# Side-chain edits in a minibinder against FlgN

The site on FlgN, a flagellar biosynthesis protein from Alteromonadaceae, is a long helical surface where leucines and isoleucines lie among charged and amide side chains. A binder has to cover the nonpolar patches without stranding the polar groups between them. All structures here were computed, and each outcome is a forecast of binding rather than a measurement.

Target sequence: MNQANELLDQQAEQLTSLGDLLQAELDAYKQRNTDKILDTAEAKQALLIKIQALDQSIAQLENLDELKQSESFQASVDAINHQLKEIKVQSAINERVIRTSLNNVTRLKQSILSLKNADSMTYDKQGQAKTQTLGKGIKA

Starting binder sequence: MNLFLQLIIRRLRRTTEIQFEIIKEVKAAAKYVGGGNKETVSFIFNFAFDDDGDDDDDDFFDAADDDDDDYLDFFDDD

Predicted structure:
């Protein structure tokens, strides 16, 4: 039984799952669905742990130098590296969306905070009973 | 150890931390507006991406720069 081929096949399967997860992640941002964003981020974190652990197991194979000479091993590593190139492209697309999303949300939060501080001064001065406006306090 | 893989993992872990920060920021904004319930969280995230208004430009108020509108901003309702 060739353990090296089994580990490389398992890694290729995990990388396929990662590619699918990156698509689901991008779709969650397109749908602006915060629950899906959180769920896919947690799933990605867990999958990256597994991928890294398997890479460590492959690196610890006995006779790795001999295996690197085998045509089967080279083909499997080439397939994995091809998958990684595709993952790199998708991750760059996703990263741009993710960073833009953080910027947008952070700016919105700061704008809301600025308005809230102005409203808080009004409430503190006059108490609730005196304001006619629909000023809303956000309770902590 | 596959160095290419390790670089990709590092990048993906970094962007994952940013995603957790996004959720934290949305929840914080939602508490300022309406108490942090799921409907408010969803509203905040959607609103942050609604830029067909002038909200982003209002934050910038730069006088230089309506020359961008000689291409598309003619339709931005100035």
């Amino acid at each position: 039984m060739n353990q090296a081929n089994e580990l490389l096949d398992q890694q290729a399967e995990q990388l396929t799952s990662l590619g699918d997860l990156l698509q689901a992640e991008l779709d969650a941002y397109k749908q602006r669905n915060t629950d899906k964003i959180l769920d896919t981020a947690e799933a990605k974190q867990a999958l990256l742990i597994k991928i890294q652990a398997l890479d460590q197991s492959i690196a610890q194979l006995e006779n790795l130098d001999e295996l690197k000479q085998s045509e089967s091993f080279q083909a499997s590593v080439d397939a994995i590296n091809h998958q990684l190139k595709e993952i790199k492209v998708q991750s760059a697309i996703n990263e741009r969306v993710i960073r833009t999303s953080l910027n947008n949300v952070t700016r919105l939060k700061q704008s809301i905070l600025s308005l809230k501080n102005a409203d808080s001064m009004t409430y503190d001065k006059q108490g609730q009973a005196k304001t006619q406006t629909l000023g809303k306090g956000i309770k902590a | 150890m596959n160095l290419f893989l390790q670089l990709i993992i590092r990048r993906l872990r970094r962007t994952t931390e940013i995603q957790f920060e996004i959720i934290k920021e949305v929840k914080a904004a939602a508490k300022y507006v309406g108490g942090g319930n799921k409907e408010t969280v969803s509203f905040i995230f959607n609103f942050a991406f609604d830029d067909d208004g002038d909200d982003d430009d209002d934050d910038f108020f730069d006088a230089a720069d309506d020359d961008d509108d000689d291409y598309l901003d003619f339709f931005d309702d100035d």

The 78-residue binder met the target through two helices. A script chose the edits, and each variant was made from and compared with the incumbent, the best design up to that point.

## 1. I9→Y + Q19→Y + K31→V + V41→N

In the first helix, I9 lay against target Q52, Q19 hydrogen-bonded to target E25, Y29 and K44, and K31 had no stable partner. V41, in the second helix, rested on target T34. Once these edits were made, the predicted interaction was severely undermined. No reliable binding arrangement emerged, so the new contacts are unknown. Tyrosine may have been too bulky for the polar pocket around Q19, but that edit was not isolated.

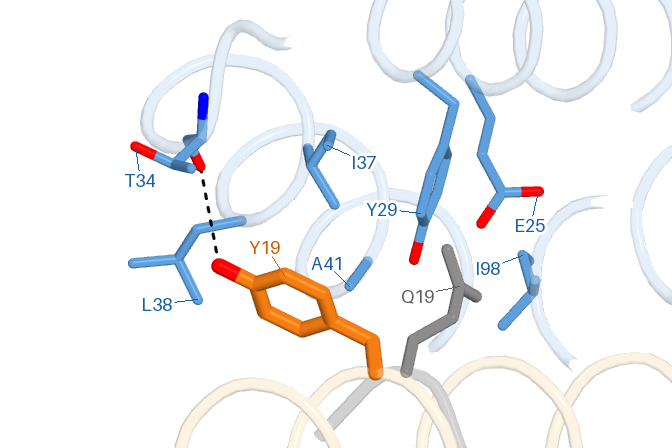
Q19→Y near target E25, Y29, A41 and I98, with the old side chain gray, the new one orange and target residues blue. These views use one predicted model apiece and draw its polar contacts as dashes; the text counts only contacts that most of the models share.

## 2. T15→S

T15, in the first helix, leaned on target E95. Seemingly, this variant's predicted affinity was about the same as the incumbent's. Serine hydrogen-bonded to target K44 instead, suggesting an even trade of packing for a polar contact.

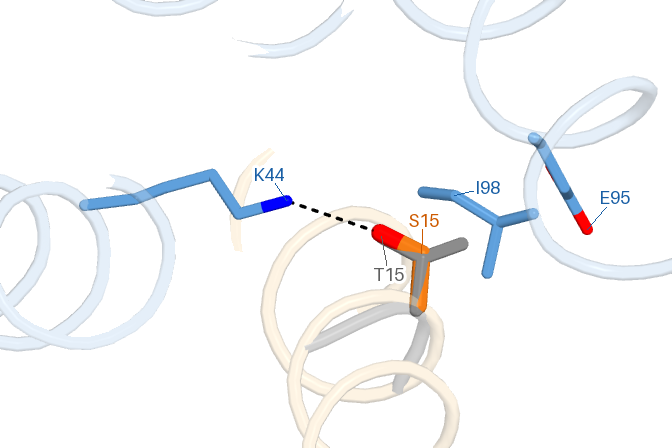
T15→S with target K44, E95 and I98.

## 3. T15→I + T16→W + F20→K + V33→I

Along the first helix, T15 touched target E95, T16 touched target A41 and hydrogen-bonded to K44, F20 covered target L38, A41, E42 and Q45, and V33 met target I112. The substitutions reduced predicted affinity. Both isoleucines kept the existing partners, but W16 moved to target Q45 and K20 found no lasting contact. Losing the hydrogen bond and the aromatic cover plausibly contributed, in unknown proportions.

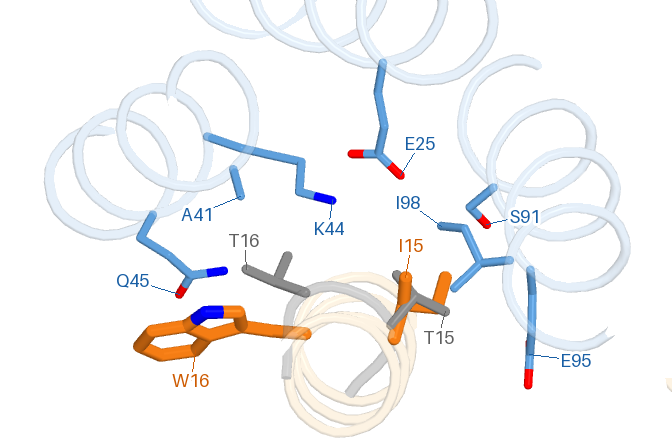
T15→I + T16→W near target A41, K44, Q45 and E95.

## 4. A28→G

A28, in the first helix, only grazed target K109. With glycine in place, the modelled interaction was essentially preserved. The contact disappeared, so the methyl group probably contributed little.

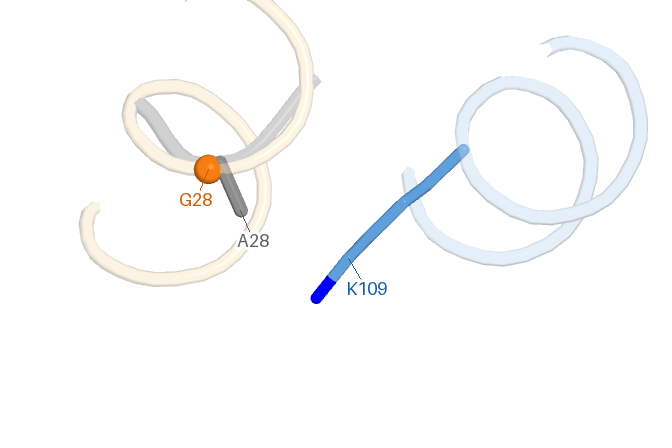
A28→G beside target K109.

## 5. I18→R

I18, in the first helix, lay against target I98, R99 and L102. The variant's computed affinity appeared to match the incumbent's. Arginine kept L102 and formed a salt bridge with target E95, but sat near the positive R99 and gave up I98. These effects may have cancelled, and the starting design remained the incumbent.

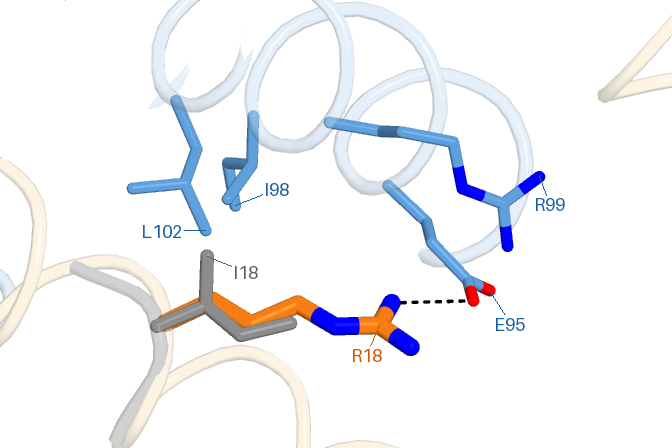
I18→R with target E95, I98, R99 and L102.

## 6. F4→I + E17→D + E21→M + V26→R

In the first helix, F4 spanned target L84, K85 and K88, E17 brushed target Q45, E21 met target L102, and V26 met target V105. These substitutions sharply reduced predicted affinity. I4 scarcely reached L84, D17 lost contact, and M21 retained L102. R26 kept V105 and hydrogen-bonded to target T34, while binder I23 and F45 lost target T34 and Y29, respectively. Both the missing ring and crowding by arginine were plausible causes.

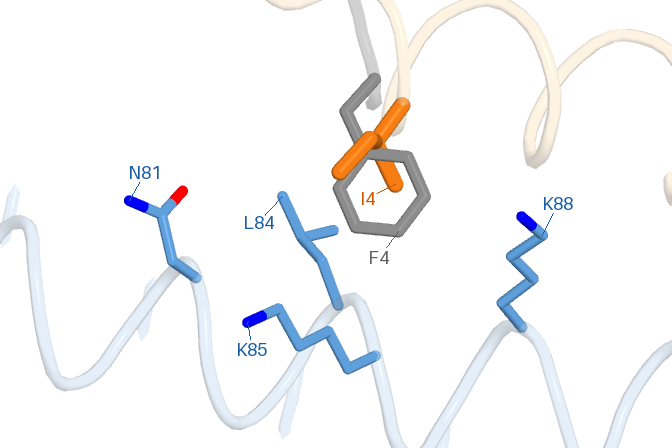
F4→I with target N81, L84, K85 and K88.

## 7. N2→I + I18→Y + V33→Y + N46→E

N2, in the opening loop, hydrogen-bonded to target N81 and, through the backbone, D55. I18 touched target I98, R99 and L102, V33 touched target I112, and N46, in the second helix, touched target R32. After these edits, the modelled interaction was greatly weakened. I2 merely rested on D55, and the other new residues kept their partners, although the binder shifted position. The lost hydrogen bonds or the bulkier tyrosines could have been responsible.

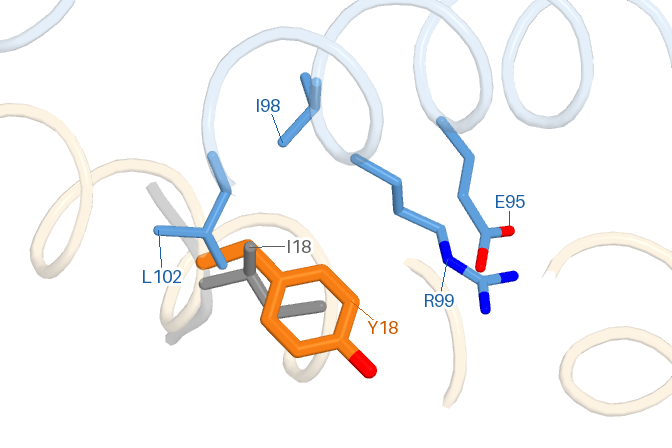
I18→Y with target E95, I98, R99 and L102.

## 8. I18→R + S42→Q + F47→A + D73→Y

I18 touched target I98, R99 and L102, and F47, in the second helix, covered target L108. Neither S42, in that helix, nor D73, in a loop, had a stable partner. This variant's predicted affinity was higher than the incumbent's, and all four edits were carried forward.

R18 again paired with target E95, A47 only skimmed L108, and Y73 made no lasting contact. Q42 hydrogen-bonded to target T34 and to the backbone of R32 and T34. Since I18→R alone had been neutral, glutamine's longer reach was an attractive explanation, but it was not tested separately.

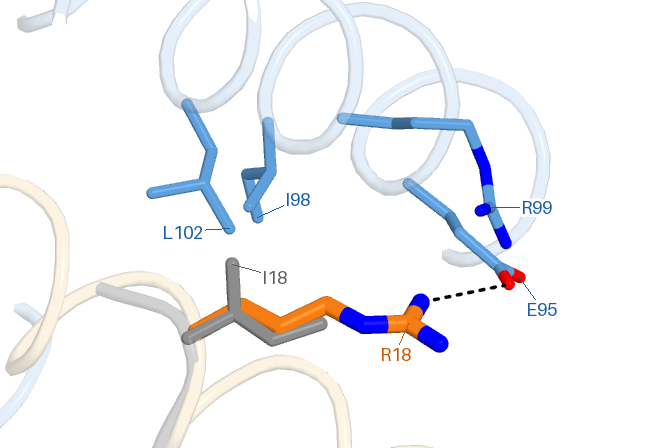
I18→R beside target E95, I98, R99 and L102.

## 9. K38→Y

K38, in the second helix, made marginal contact with target D35. The substitution was roughly neutral for predicted affinity. Tyrosine settled against D35, but a ring laid on a carboxylate probably offered little, and the edit was not kept.

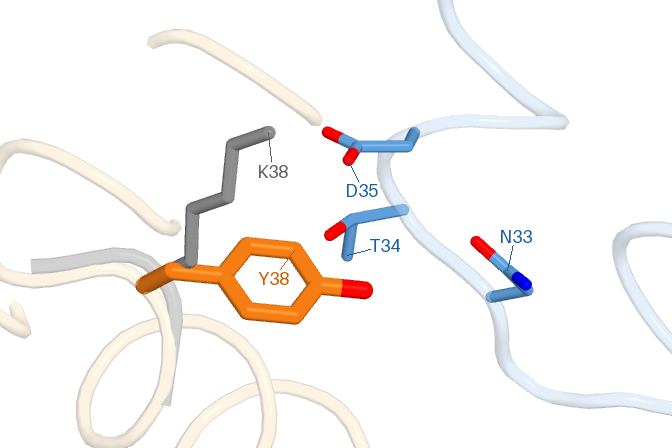
K38→Y with target N33, T34 and D35.

## 10. L5→A

L5, early in the first helix, nestled against target I51, D55 and L84. Once it became alanine, the predicted interaction was undermined. A5 hardly reached L84, and hydrogen bonds were lost from binder N2 to target D55 and from binder Q6 to target Q52 and D55. Leucine therefore seemed both to fill a largely nonpolar pocket and to hold its polar neighbours in position.

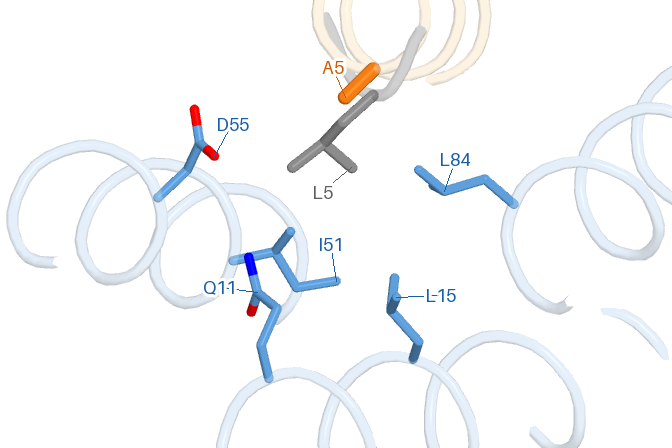
L5→A with target Q11, L15, I51, D55 and L84.

## 11. F4→Y + Q6→A + I9→R + F20→W

F4 touched target L84, K85 and K88, Q6 hydrogen-bonded to target Q52 and D55, I9 met target Q52, and F20 covered target L38, A41, E42 and Q45. The variant's computed affinity was far below the incumbent's. Y4 lost K85, A6 made no stable contact, and W20 lost L38 and E42, although R9 gained a hydrogen bond to Q52. Binder L5 also left target L84. The larger rings may have fitted poorly, but their effect could not be separated from that of the other edits.

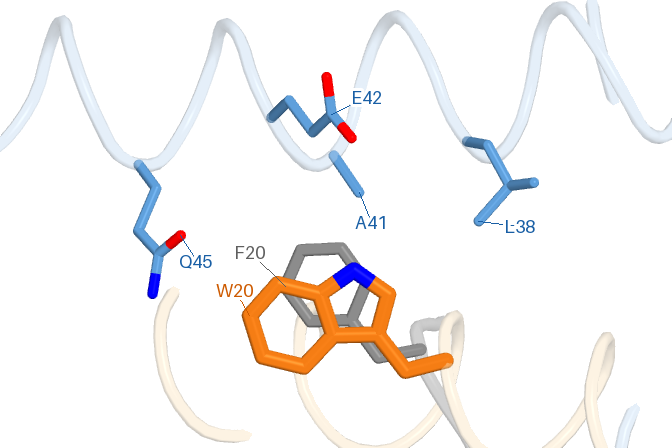
F20→W with target L38, A41, E42 and Q45.

## 12. R13→E + R18→M + F45→T + Y71→D

R13, in the first helix, grazed target L48, I49 and Q52, while R18 paired with target E95 and touched L102. F45, in the second helix, sat among target Y29, R32, T34, I37, S101 and V105, and loop residue Y71 had no steady partner. Together the substitutions lowered predicted affinity. E13 stayed marginal, D71 stayed unengaged, and M18 traded the salt bridge for contacts like those of the original isoleucine. T45 retained only R32, making the vacated aromatic pocket the likeliest, though unproven, cause.

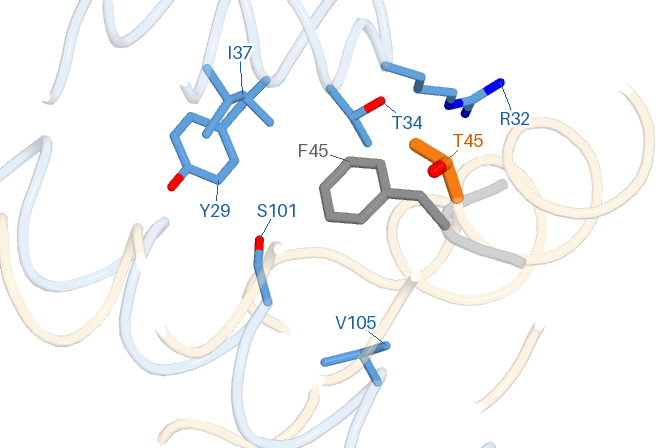
F45→T with target Y29, R32, T34, I37, S101 and V105.

## 13. F60→M

F60, in a loop, had no persistent contact with the target. After the edit, the modelled interaction remained much as in the incumbent. Methionine just brushed target R96, consistent with a peripheral position.

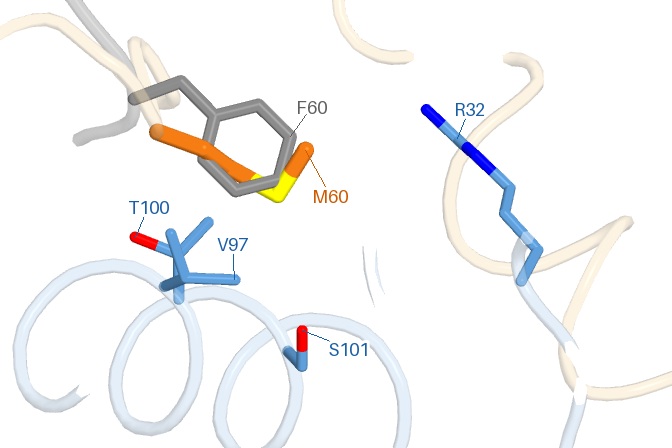
F60→M with target R32, V97, T100 and S101.

## 14. R11→I

R11, in the first helix, formed a salt bridge with target E95. Seemingly, the variant's predicted affinity was unchanged. Isoleucine made only faint contact with target S91. The salt bridge thus appeared dispensable, perhaps because binder R18 could also pair with E95.

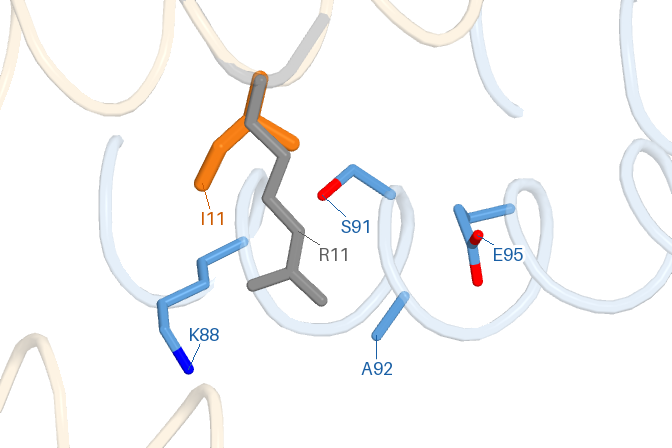
R11→I with target K88, S91, A92 and E95.

## 15. R13→H + K38→L + F49→S + D59→E

R13 grazed target L48, I49 and Q52, K38 grazed target D35, and loop residue D59 grazed target R96. F49, in the second helix, lay on target R32 and S101. The combination was about neutral for predicted affinity. H13 settled on L48, L38 settled on D35, S49 kept only R32, and E59 lost contact. Either these changes mattered little or their effects offset one another.

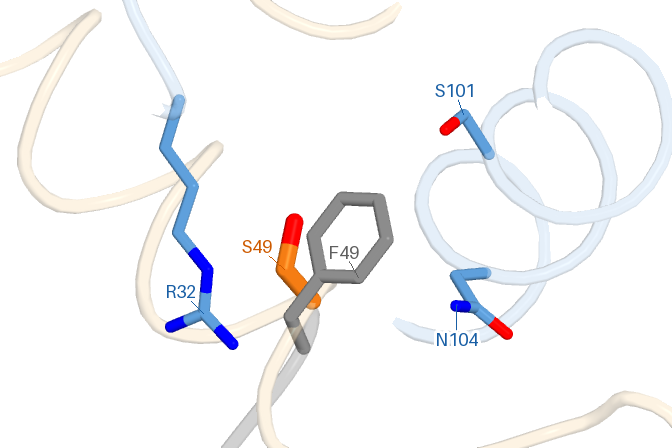
F49→S with target R32, S101 and N104.

## 16. F49→D

F49 rested against target R32 and S101. Once aspartate replaced it, the computed interaction was largely preserved. D49 formed a salt bridge with R32, while binder positions 45 and 49 both lost target S101. The charge pair may simply have compensated for the lost packing.

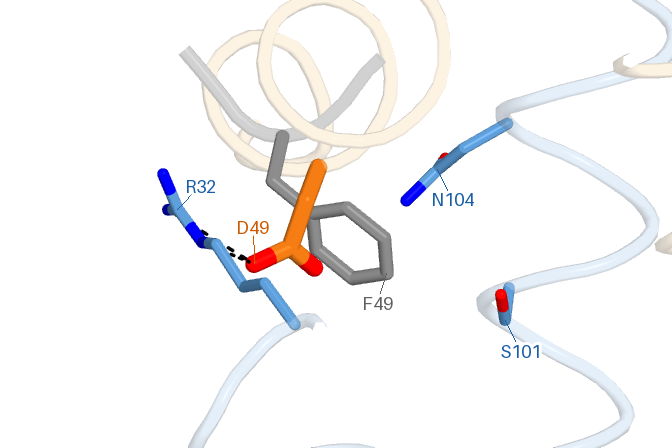
F49→D with target R32, S101 and N104.

## 17. F49→M

The incumbent still had phenylalanine here, against target R32 and S101. The methionine variant's predicted affinity was higher, and it became the incumbent. M49 kept both partners, reached target N104 and made a backbone hydrogen bond to R32, although binder F45 lost S101. A long, flexible side chain probably followed this surface better than a rigid ring, and covered stretches that serine and aspartate could not reach.

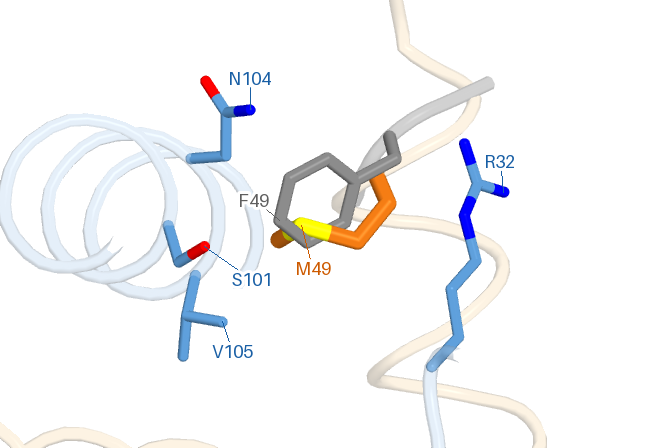
F49→M with target R32, S101, N104 and V105.

## What the predictions favor

The best design overall was variant 17, which carried I18→R + S42→Q + F47→A + F49→M + D73→Y. Its interface was modelled with confidence, and it was predicted to bind better than the starting design.

Final binder sequence: MNLFLQLIIRRLRRTTERQFEIIKEVKAAAKYVGGGNKETVQFIFNAAMDDDGDDDDDDFFDAADDDDDDYLYFFDDD

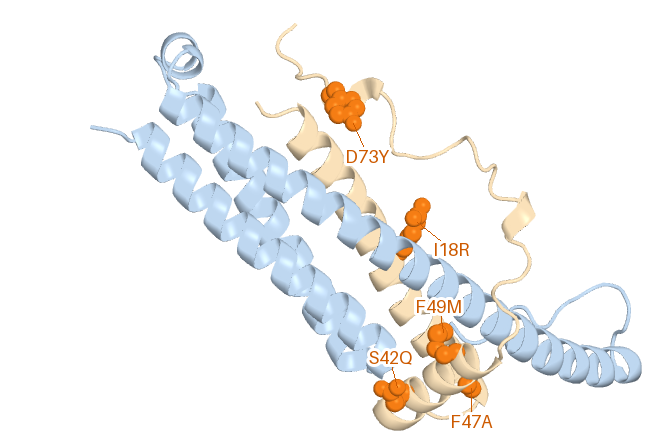
The final complex, with the target pale blue, the binder pale orange and side chains that differ from the start as orange spheres.

The predictions favored well-fitted nonpolar side chains along both binder helices. Single edits supported leucine over alanine at position 5, against target I51 and L84, and methionine at 49, across target R32, S101 and N104. Combined edits suggested, less firmly, keeping phenylalanine at 4, 20 and 45, against the target patches around L84, L38 and I37, respectively.

Between these anchors, the models favored neutral hydrogen-bonding groups: binder N2 and Q6 near target D55, binder T16 and Q19 near target K44, and binder Q42 at the target's R32 to T34 turn. This evidence also came from combined edits.

Adding or removing a salt bridge at binder positions 11, 18 or 49 through a single edit barely changed predicted affinity, as did edits at the peripheral positions 28, 38 and 60. The changes to avoid, on these predictions, were shrinking L5, exchanging the phenylalanines at 4, 20 and 45 for smaller residues or larger rings, and replacing the hydrogen-bonding residues with nonpolar or bulky aromatic ones.